# Designing a minibinder against an AraC-type domain protein

An arginine sits on a strand of this target, its positive charge beside a patch of hydrophobic side chains. The target is an AraC-type arabinose-binding/dimerisation domain-containing protein from Acidobacteriota, possibly a single domain of it. All structures and outcomes here are model predictions, untested by experiment.

Target sequence: MQFNLAHEVEQLRTEEPWQTSGRNAKTIVKYPDFRIVLTVLKANMRIQEHRTVGRISVQIIVGHVRLHVGGETFDLPQDRLLALDAALPHDVEALEDSAFLLTIAFPATH

Starting minibinder, 79 residues: MSKLEILYSFIALIMYINGGVAELEGDTLHLKSNKREEKIPIKKSKFNELIEALGEMVSNKEDREDVKELLEEYFKEQQ

The two are predicted to dock like this:
């Protein structure tokens, strides 16, 4: 299965959550232990996430995203990928209209 | 990761996708959306309350069904 990410980003930006809240997201790949989520954020929007989850990566498709993780700040422009071993970002801020992929590998139950 | 932490991880992701927030404090699920805010213990006796709150906060139909299945499986294993 393949996806046109530019098309998916455009589609998310036509939907009500983008118009009313400045953000939208969808799961594009879903398995019990693995997900890829596409997120769009308008400039100056900020998402706070407090989760204890497995390994993740954040890949910037367009725009510029700032991540605050464990007291560190990462500025991620287009084409930048950040991999994190044990936690979702504490705080995600869009410095311009942005889209990013969140890939999540969930740990085993043990 | 405990079964509770795994359940929470999925609920938190589903809430995130649907524009909300879920936090876990002990065994209590803190749910926030633009419509309401709830604190509900993750207990079998609270199953209907969890389903009702998450059903209102999760607008995507497929995601609502996913949350229901996750909760059903979680409490089924605790018999």
């Amino acid at each position: 299965m393949q996806f046109n990410l530019a098309h998916e980003v455009e589609q998310l930006r036509t939907e009500e959550p983008w118009q009313t809240s400045g953000r939208n997201a969808k799961t594009i790949v879903k398995y019990p232990d693995f997900r890829i989520v596409l997120t769009v954020l308008k400039a100056n929007m900020r998402i706070q996430e407090h989760r204890t989850v497995g390994r993740i990566s954040v890949q910037i498709i367009v725009g510029h995203v700032r991540l605050h993780v464990g007291g560190e700040t990462f500025d991620l422009p287009q084409d930048r990928l950040l991999a994190l071993d044990a936690a979702l970002p504490h705080d995600v801020e869009a410095l311009e209209d942005s889209a990013f992929l969140l890939t999540i590998a969930f740990p085993a139950t043990h | 990761m405990s079964k509770l932490e795994i359940l929470y991880s999925f609920i938190a992701l589903i809430m995130y996708i649907n524009g909300g927030v879920a936090e876990l404090e002990g065994d209590t699920l803190h749910l926030k959306s633009n419509k309401r805010e709830e604190k509900i213990p993750i207990k079998k006796s609270k199953f209907n309350e969890l389903i009702e709150a998450l059903g209102e906060m999760v607008s995507n139909k497929e995601d609502r069904e996913d949350v229901k299945e996750l909760l059903e499986e979680y409490f089924k294993e605790q018999q």

The binder's first helix lies across that arginine, R35, and the target's V37, I104 and F106, while its third helix reaches the target's K30. Each round makes replacements in the running best and is compared with it.

## F10K/Y16W

Is predicted binding preserved, improved or reduced following F10K/Y16W? Greatly improved, and this becomes the running best.

Both positions are in the first helix. F10 rests against the target's R35 and F106; lysine keeps the F106 contact and hydrogen-bonds to the backbone of P32, suiting a partly polar spot. W16 gives up tyrosine's hydrogen bond to the target's T39, but its broader ring lies against T39, I47 and H50. Either replacement could drive the gain.

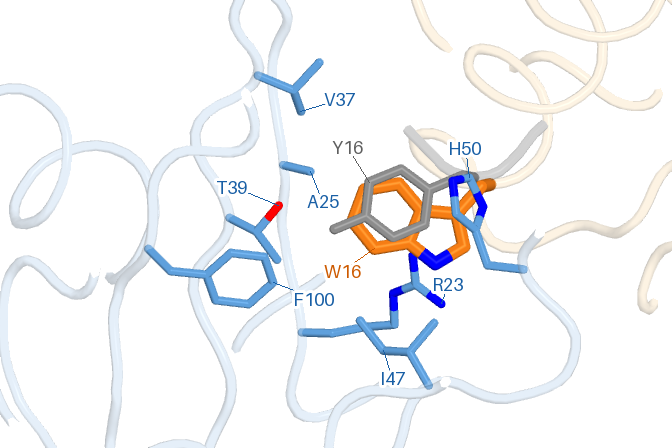
Y16W near the target's R23, T39, I47 and H50, with the old side chain gray, the new one orange and target residues blue. In every panel, a dashed line is a polar contact in that particular model; the text counts only contacts that most of the models share.

## K3F/I14Y

Is K3F/I14Y favourable or unfavourable for predicted binding? Strongly unfavourable.

In the first helix, F3 touches the target's T109 as lysine does, and Y14, like isoleucine, only grazes R35. The added rings gain little, while the binder's D66 loses its salt bridge to R35 and K10 sits near that like charge. Poorer charge pairing may explain the drop.

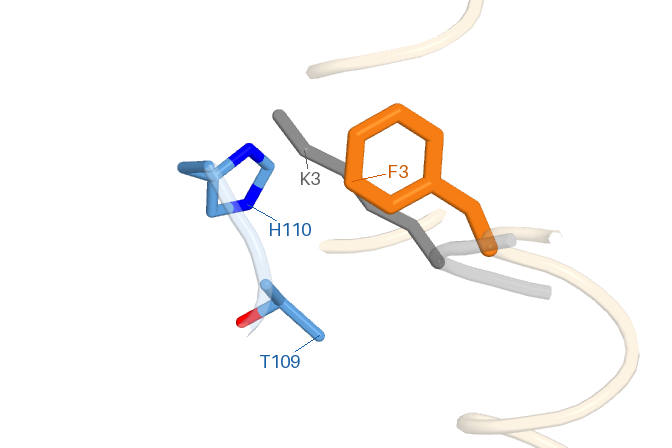
K3F beside the target's T109 and H110.

## K10E/A12D

Which way does predicted binding move with K10E/A12D? Sharply downward.

E10 forms a salt bridge with the target's R35 but gives up lysine's contacts with P32 and F106. Nearby, D12 only brushes the target's R51, as alanine does. The binder also loses contact with P107, T109 and V37, so the new charge pair seemingly cannot offset a looser helix.

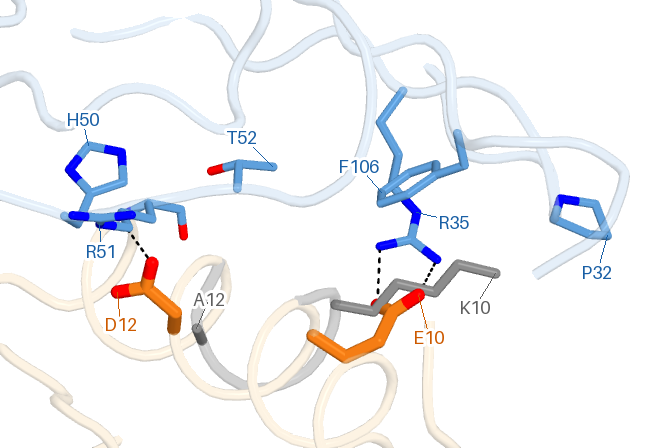
K10E/A12D with the target's P32, R35, R51 and F106.

## E5L/K10R

Does E5L/K10R make the binder bind better in the model? No, much worse.

Arginine keeps lysine's contacts with the target's P32 backbone and F106, and first-helix position 5 skims V53 with either side chain. Some salt bridges appear elsewhere while other contacts fade. These changes do not explain so large a loss.

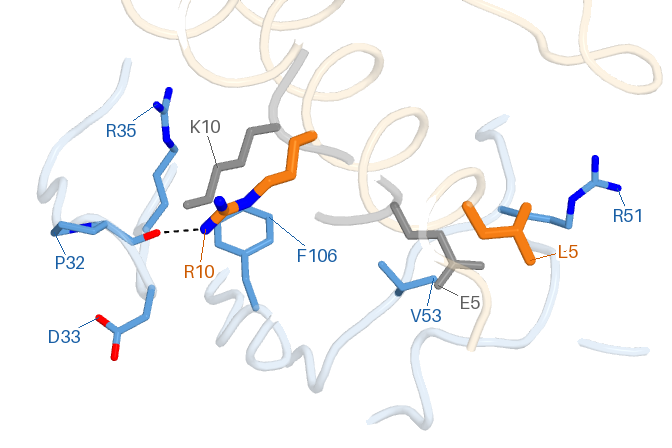
E5L/K10R with the target's P32, R35, V53 and F106.

## M1Q/N34G

Following M1Q/N34G, is modelled binding preserved, improved or reduced? Improved, and both replacements carry forward.

At the binder's tip, glutamine lies against the target's V53 and P107 just as methionine does. Loop position 34 has no lasting target contact before or after. Glycine might ease that loop's turn, but the contacts leave the gain unexplained.

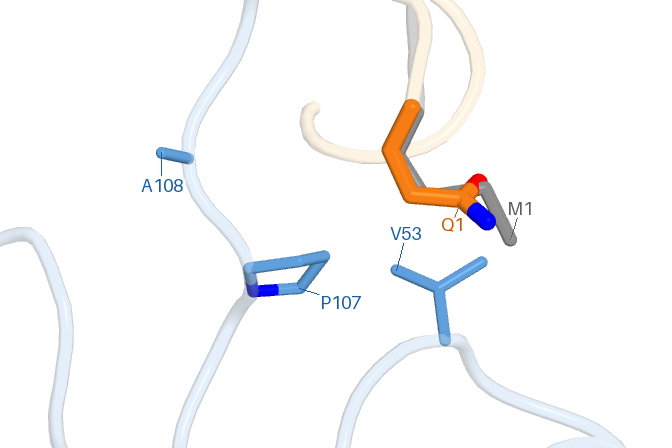
M1Q beside the target's V53 and P107.

## W16Y/G19V

Do the predictions find W16Y/G19V favourable? No, it is markedly unfavourable.

Tyrosine restores the hydrogen bond to the target's T39 but loses tryptophan's E49 contact and backbone bond to R23. V19, in the loop after the first helix, leans on R23 more than glycine does. The larger ring may fill this site better, though losing a flexible glycine could also matter.

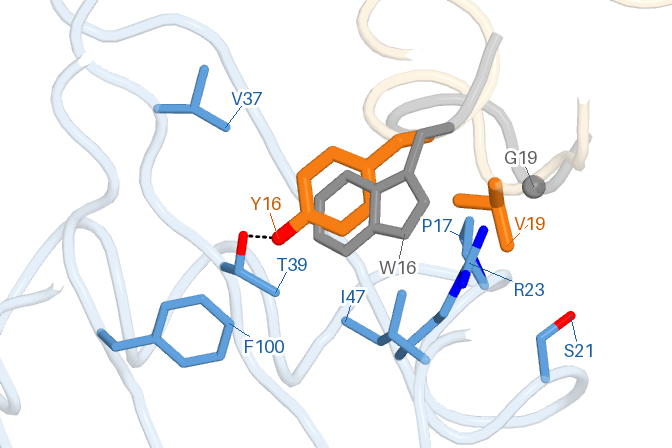
W16Y/G19V with the target's R23, T39 and I47.

## Y8M/D66N

For Y8M/D66N, what is the direction of any predicted change? Steeply downward, with no reliable placement of the binder.

In the running best, first-helix Y8 hardly reaches the target's R51, while third-helix D66 forms salt bridges with K30 and R35. Asparagine removes that negative charge, a plausible cost, although Y8M may contribute.

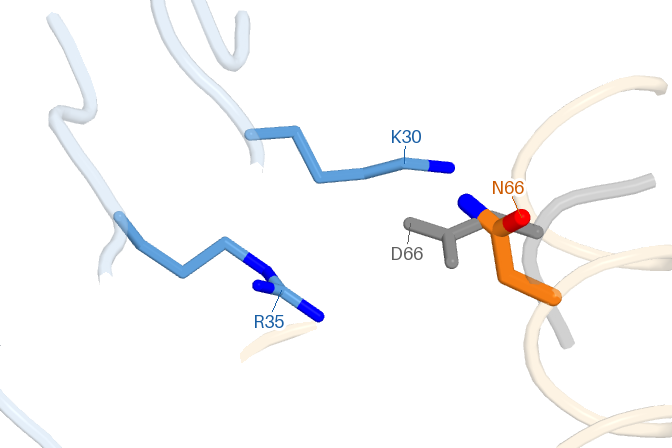
D66N near the target's K30 and R35.

## K3L/I6Y

Is the binder expected to hold on better with K3L/I6Y? No, far less well.

L3 loses lysine's contact with the target's T109. I6 nestles against P107 and T109, whereas tyrosine keeps only T109, and the binder's S9 loses its hydrogen bonds to T52 and V53. A large ring may crowd this end of the helix.

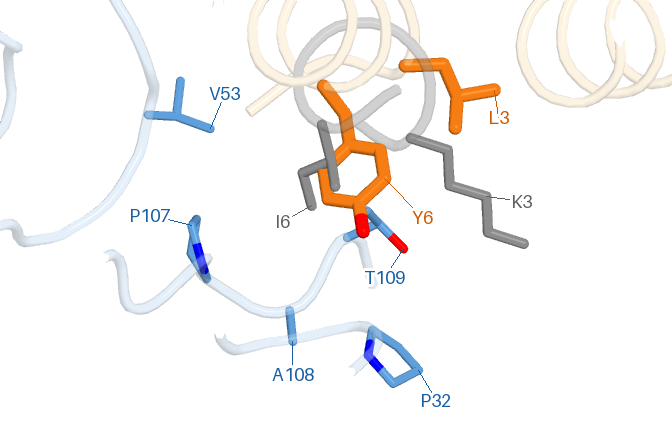
K3L/I6Y with the target's V53, P107 and T109.

## S2T/L13I

Does S2T/L13I preserve, improve or reduce predicted binding? It roughly preserves it, and the running best stays.

Near the binder's tip, serine and threonine both just brush the target's T109. Mid-helix, isoleucine keeps leucine's I104 contact and trades R35 and V37 for F106. This hydrophobic patch appears to accept either shape.

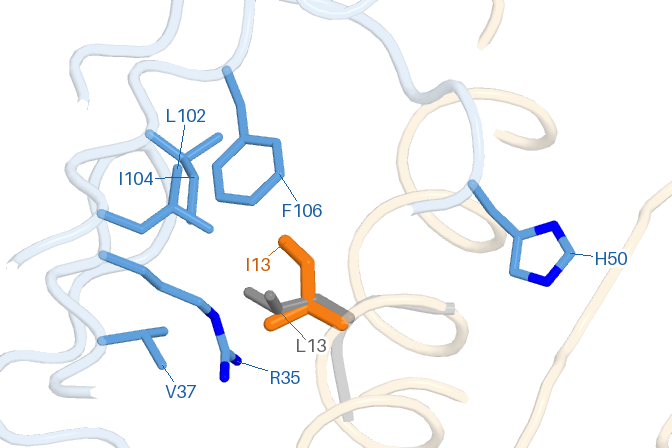
L13I among the target's R35, V37, I104 and F106.

## Q1M/I6V

Is Q1M/I6V favourable or unfavourable in the model? Neither; it looks neutral and is not kept.

M1 retains the contacts with the target's V53 and P107 and makes a backbone hydrogen bond with H110. Valine still reaches P107 and T109, so a slightly smaller branched side chain seems sufficient at position 6.

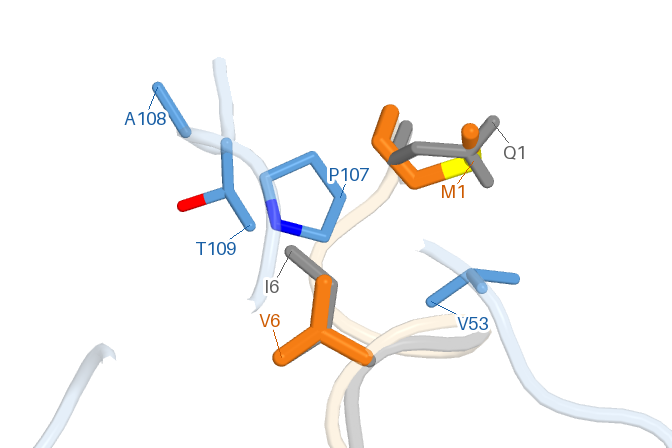
Q1M/I6V with the target's V53, P107 and T109.

## I6E/E69G

In which direction does I6E/E69G shift computed binding? Far downward, leaving the binder's position uncertain.

Glutamate puts a charge where I6 meets the target's P107 and T109. E69 only skims the target's K30, but glycine there could weaken the third helix. Either might be responsible.

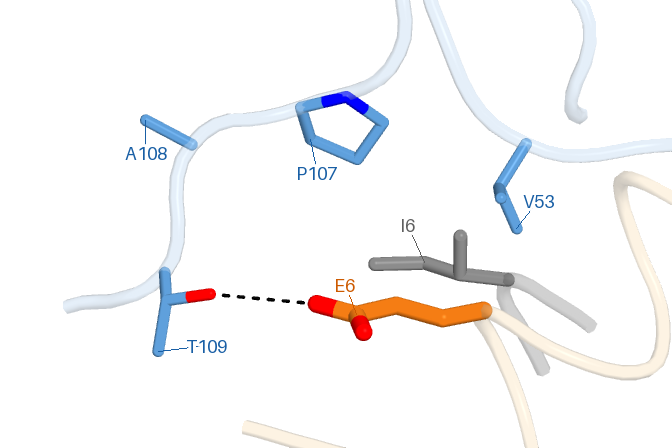
I6E near the target's P107 and T109.

## Y8F/I17L

Does Y8F/I17L raise predicted binding? No, it falls a long way.

F8 loses tyrosine's faint contact with the target's R51. At the first helix's far end, leucine touches the target's A25 and V37 as isoleucine does, while the binder's S9 loses its hydrogen bond to T52. Such modest changes hardly account for the result.

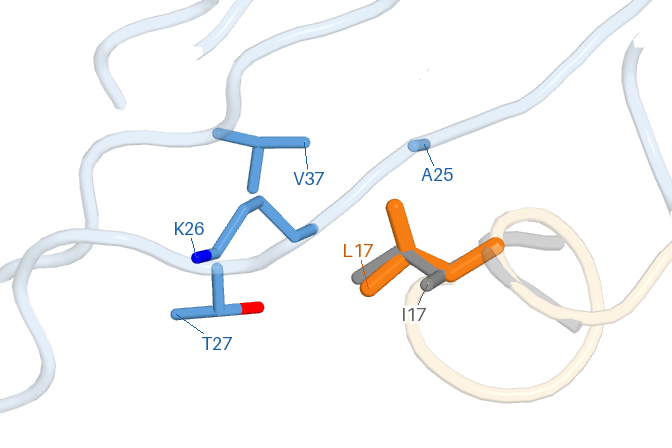
I17L beside the target's A25 and V37.

## I17F/D63L

Is modelled binding preserved, improved or reduced after I17F/D63L? Heavily reduced, and no dependable complex emerges.

Phenylalanine may be too bulky for the space I17 fills against the target's A25 and V37. D63 has no persistent target contact, but leucine removes a charge from the third helix and could share the blame.

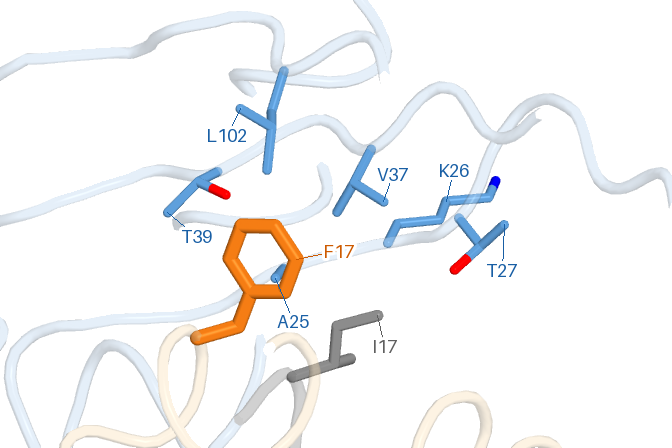
I17F with the target's A25, T27 and V37.

## Q1R/L70R

Would Q1R/L70R be favourable for predicted binding? It is very unfavourable; the model cannot settle where the binder sits.

Q1 lies against the target's V53 and P107, and third-helix L70 lightly touches R35. Arginine at 70 could repel R35 or disturb the binder's own core, though its effect cannot be separated from that of Q1R.

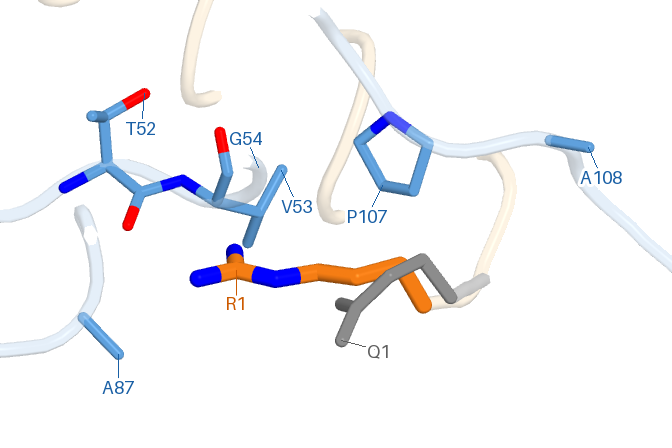
Q1R laid onto the earlier design's pose, near the target's V53 and P107.

## Q1F/L13F

Where does Q1F/L13F take predicted binding? Steeply downward.

F1 keeps the contacts with the target's V53 and P107. F13 adds F106 to leucine's R35, V37 and I104, but the binder's W16 shifts from T39 and E49 toward H90 and V92. Extra bulk mid-helix may push the tryptophan out of place.

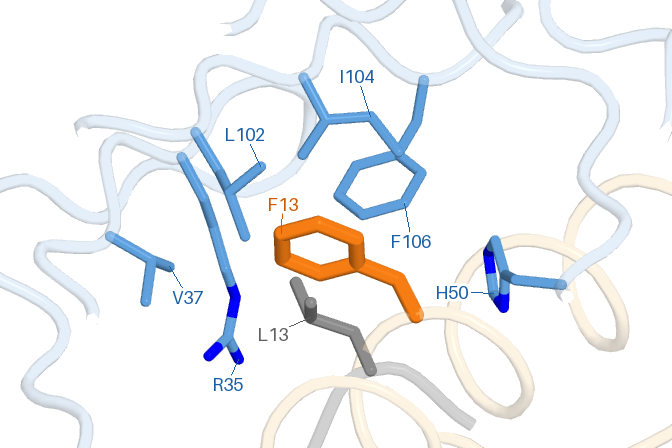
L13F among the target's R35, V37, I104 and F106.

## K3A/N60K

Does K3A/N60K help the binder in the predictions? Yes, binding goes up, and this becomes the running best.

A3 retains only a trace of lysine's contact with the target's T109. N60, in the loop before the third helix, has no regular partner, whereas the longer, charged K60 forms a salt bridge with the target's E15 and hydrogen bonds with N24 and the A25 backbone. The binder's E69 also pairs with K30. These links are the likelier cause, though neither replacement is tried alone.

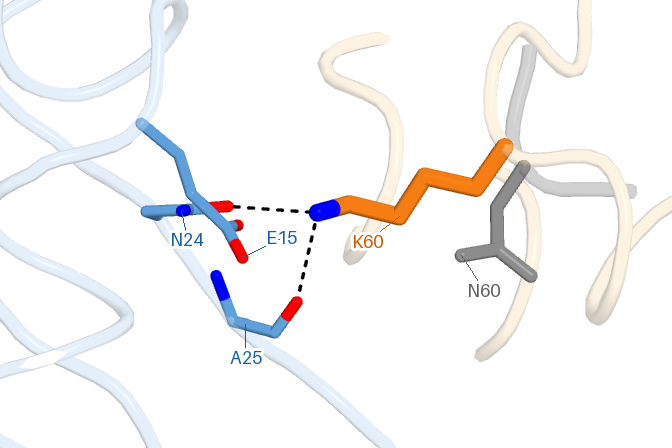
N60K with the target's E15, N24 and A25.

## I17N/E69M

With I17N/E69M, is predicted binding preserved, improved or reduced? Reduced.

N17 hydrogen-bonds to the target's T27 and touches A25 and K26, but loses isoleucine's hydrophobic contact with V37. Methionine cannot keep E69's salt bridge to the target's K30, and the binder's K60 parts from E15. The new bond apparently falls short of these losses.

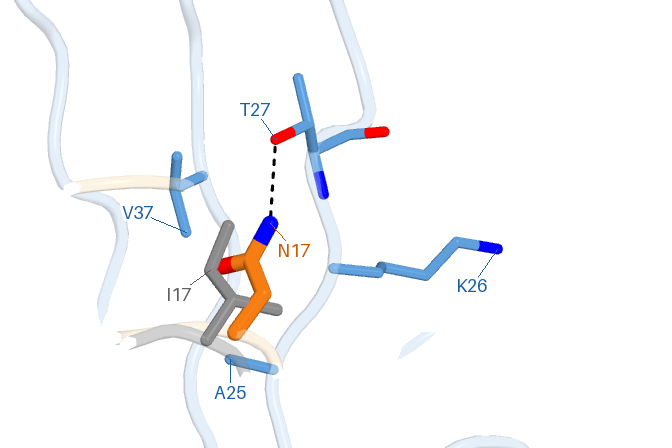
I17N with the target's A25, K26, T27 and V37.

## E5D/D66N

Is E5D/D66N predicted to be favourable or unfavourable? Unfavourable.

Position 5 remains at the fringe of the target's V53. N66 loses aspartate's salt bridges with K30 and R35, and the binder's K10 sits close to R35. Both variants containing D66N fare worse, which suggests the charge matters, although each carries another replacement.

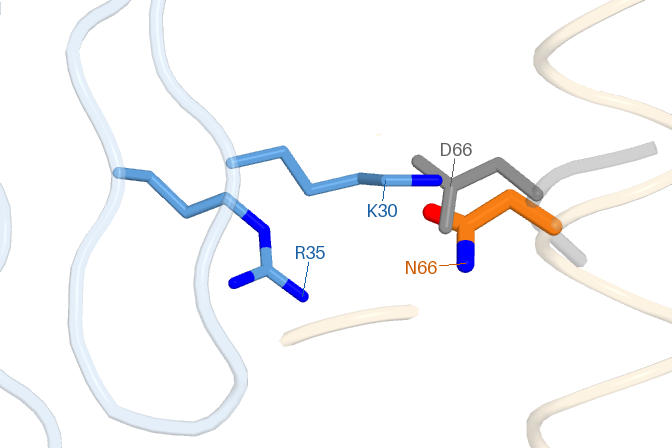
D66N beside the target's K30 and R35.

## What this target wants

The overall best combines F10K/Y16W, M1Q/N34G and K3A/N60K. It is predicted to bind far better than the start, with a confidently modelled interface.

Its sequence: QSALEILYSKIALIMWINGGVAELEGDTLHLKSGKREEKIPIKKSKFNELIEALGEMVSKKEDREDVKELLEEYFKEQQ

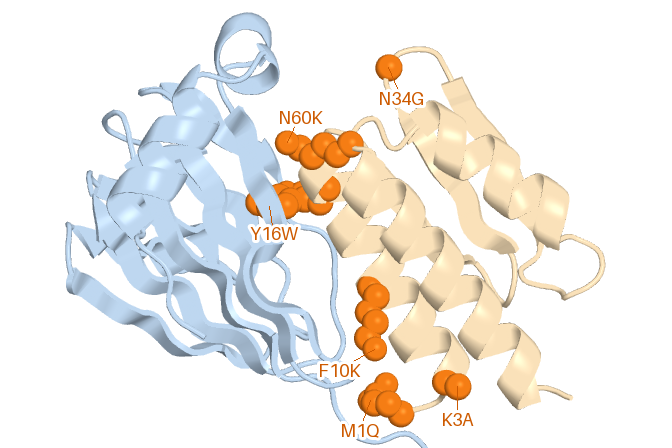
The final complex, with the target pale blue, the binder pale orange and side chains that differ from the start as orange spheres.

The predictions favour a first helix with closely fitted side chains: isoleucine or valine at 6 against the target's P107 and T109, leucine or isoleucine at 13 over I104, and isoleucine at 17 against A25 and V37. They favour tryptophan at 16 across the target's T39, I47 and H50, lysine at 10 between P32 and F106, and glutamine or methionine at the tip. The binder's S9 adds a hydrogen bond to the target's T52.

Around this helix, they favour complementary charges: lysine at 60 for the target's E15, aspartate at 66 for K30 and R35, and glutamate at 69 for K30.

Since the replacements come in pairs, the cautions are inferences. The predictions discourage aromatic rings at binder positions 6, 13 and 17, a charge at 6, and loss of the third helix's acidic side chains. Even conservative replacements such as K10R and I17L appear in much poorer designs, so similar chemistry does not guarantee a similar fit.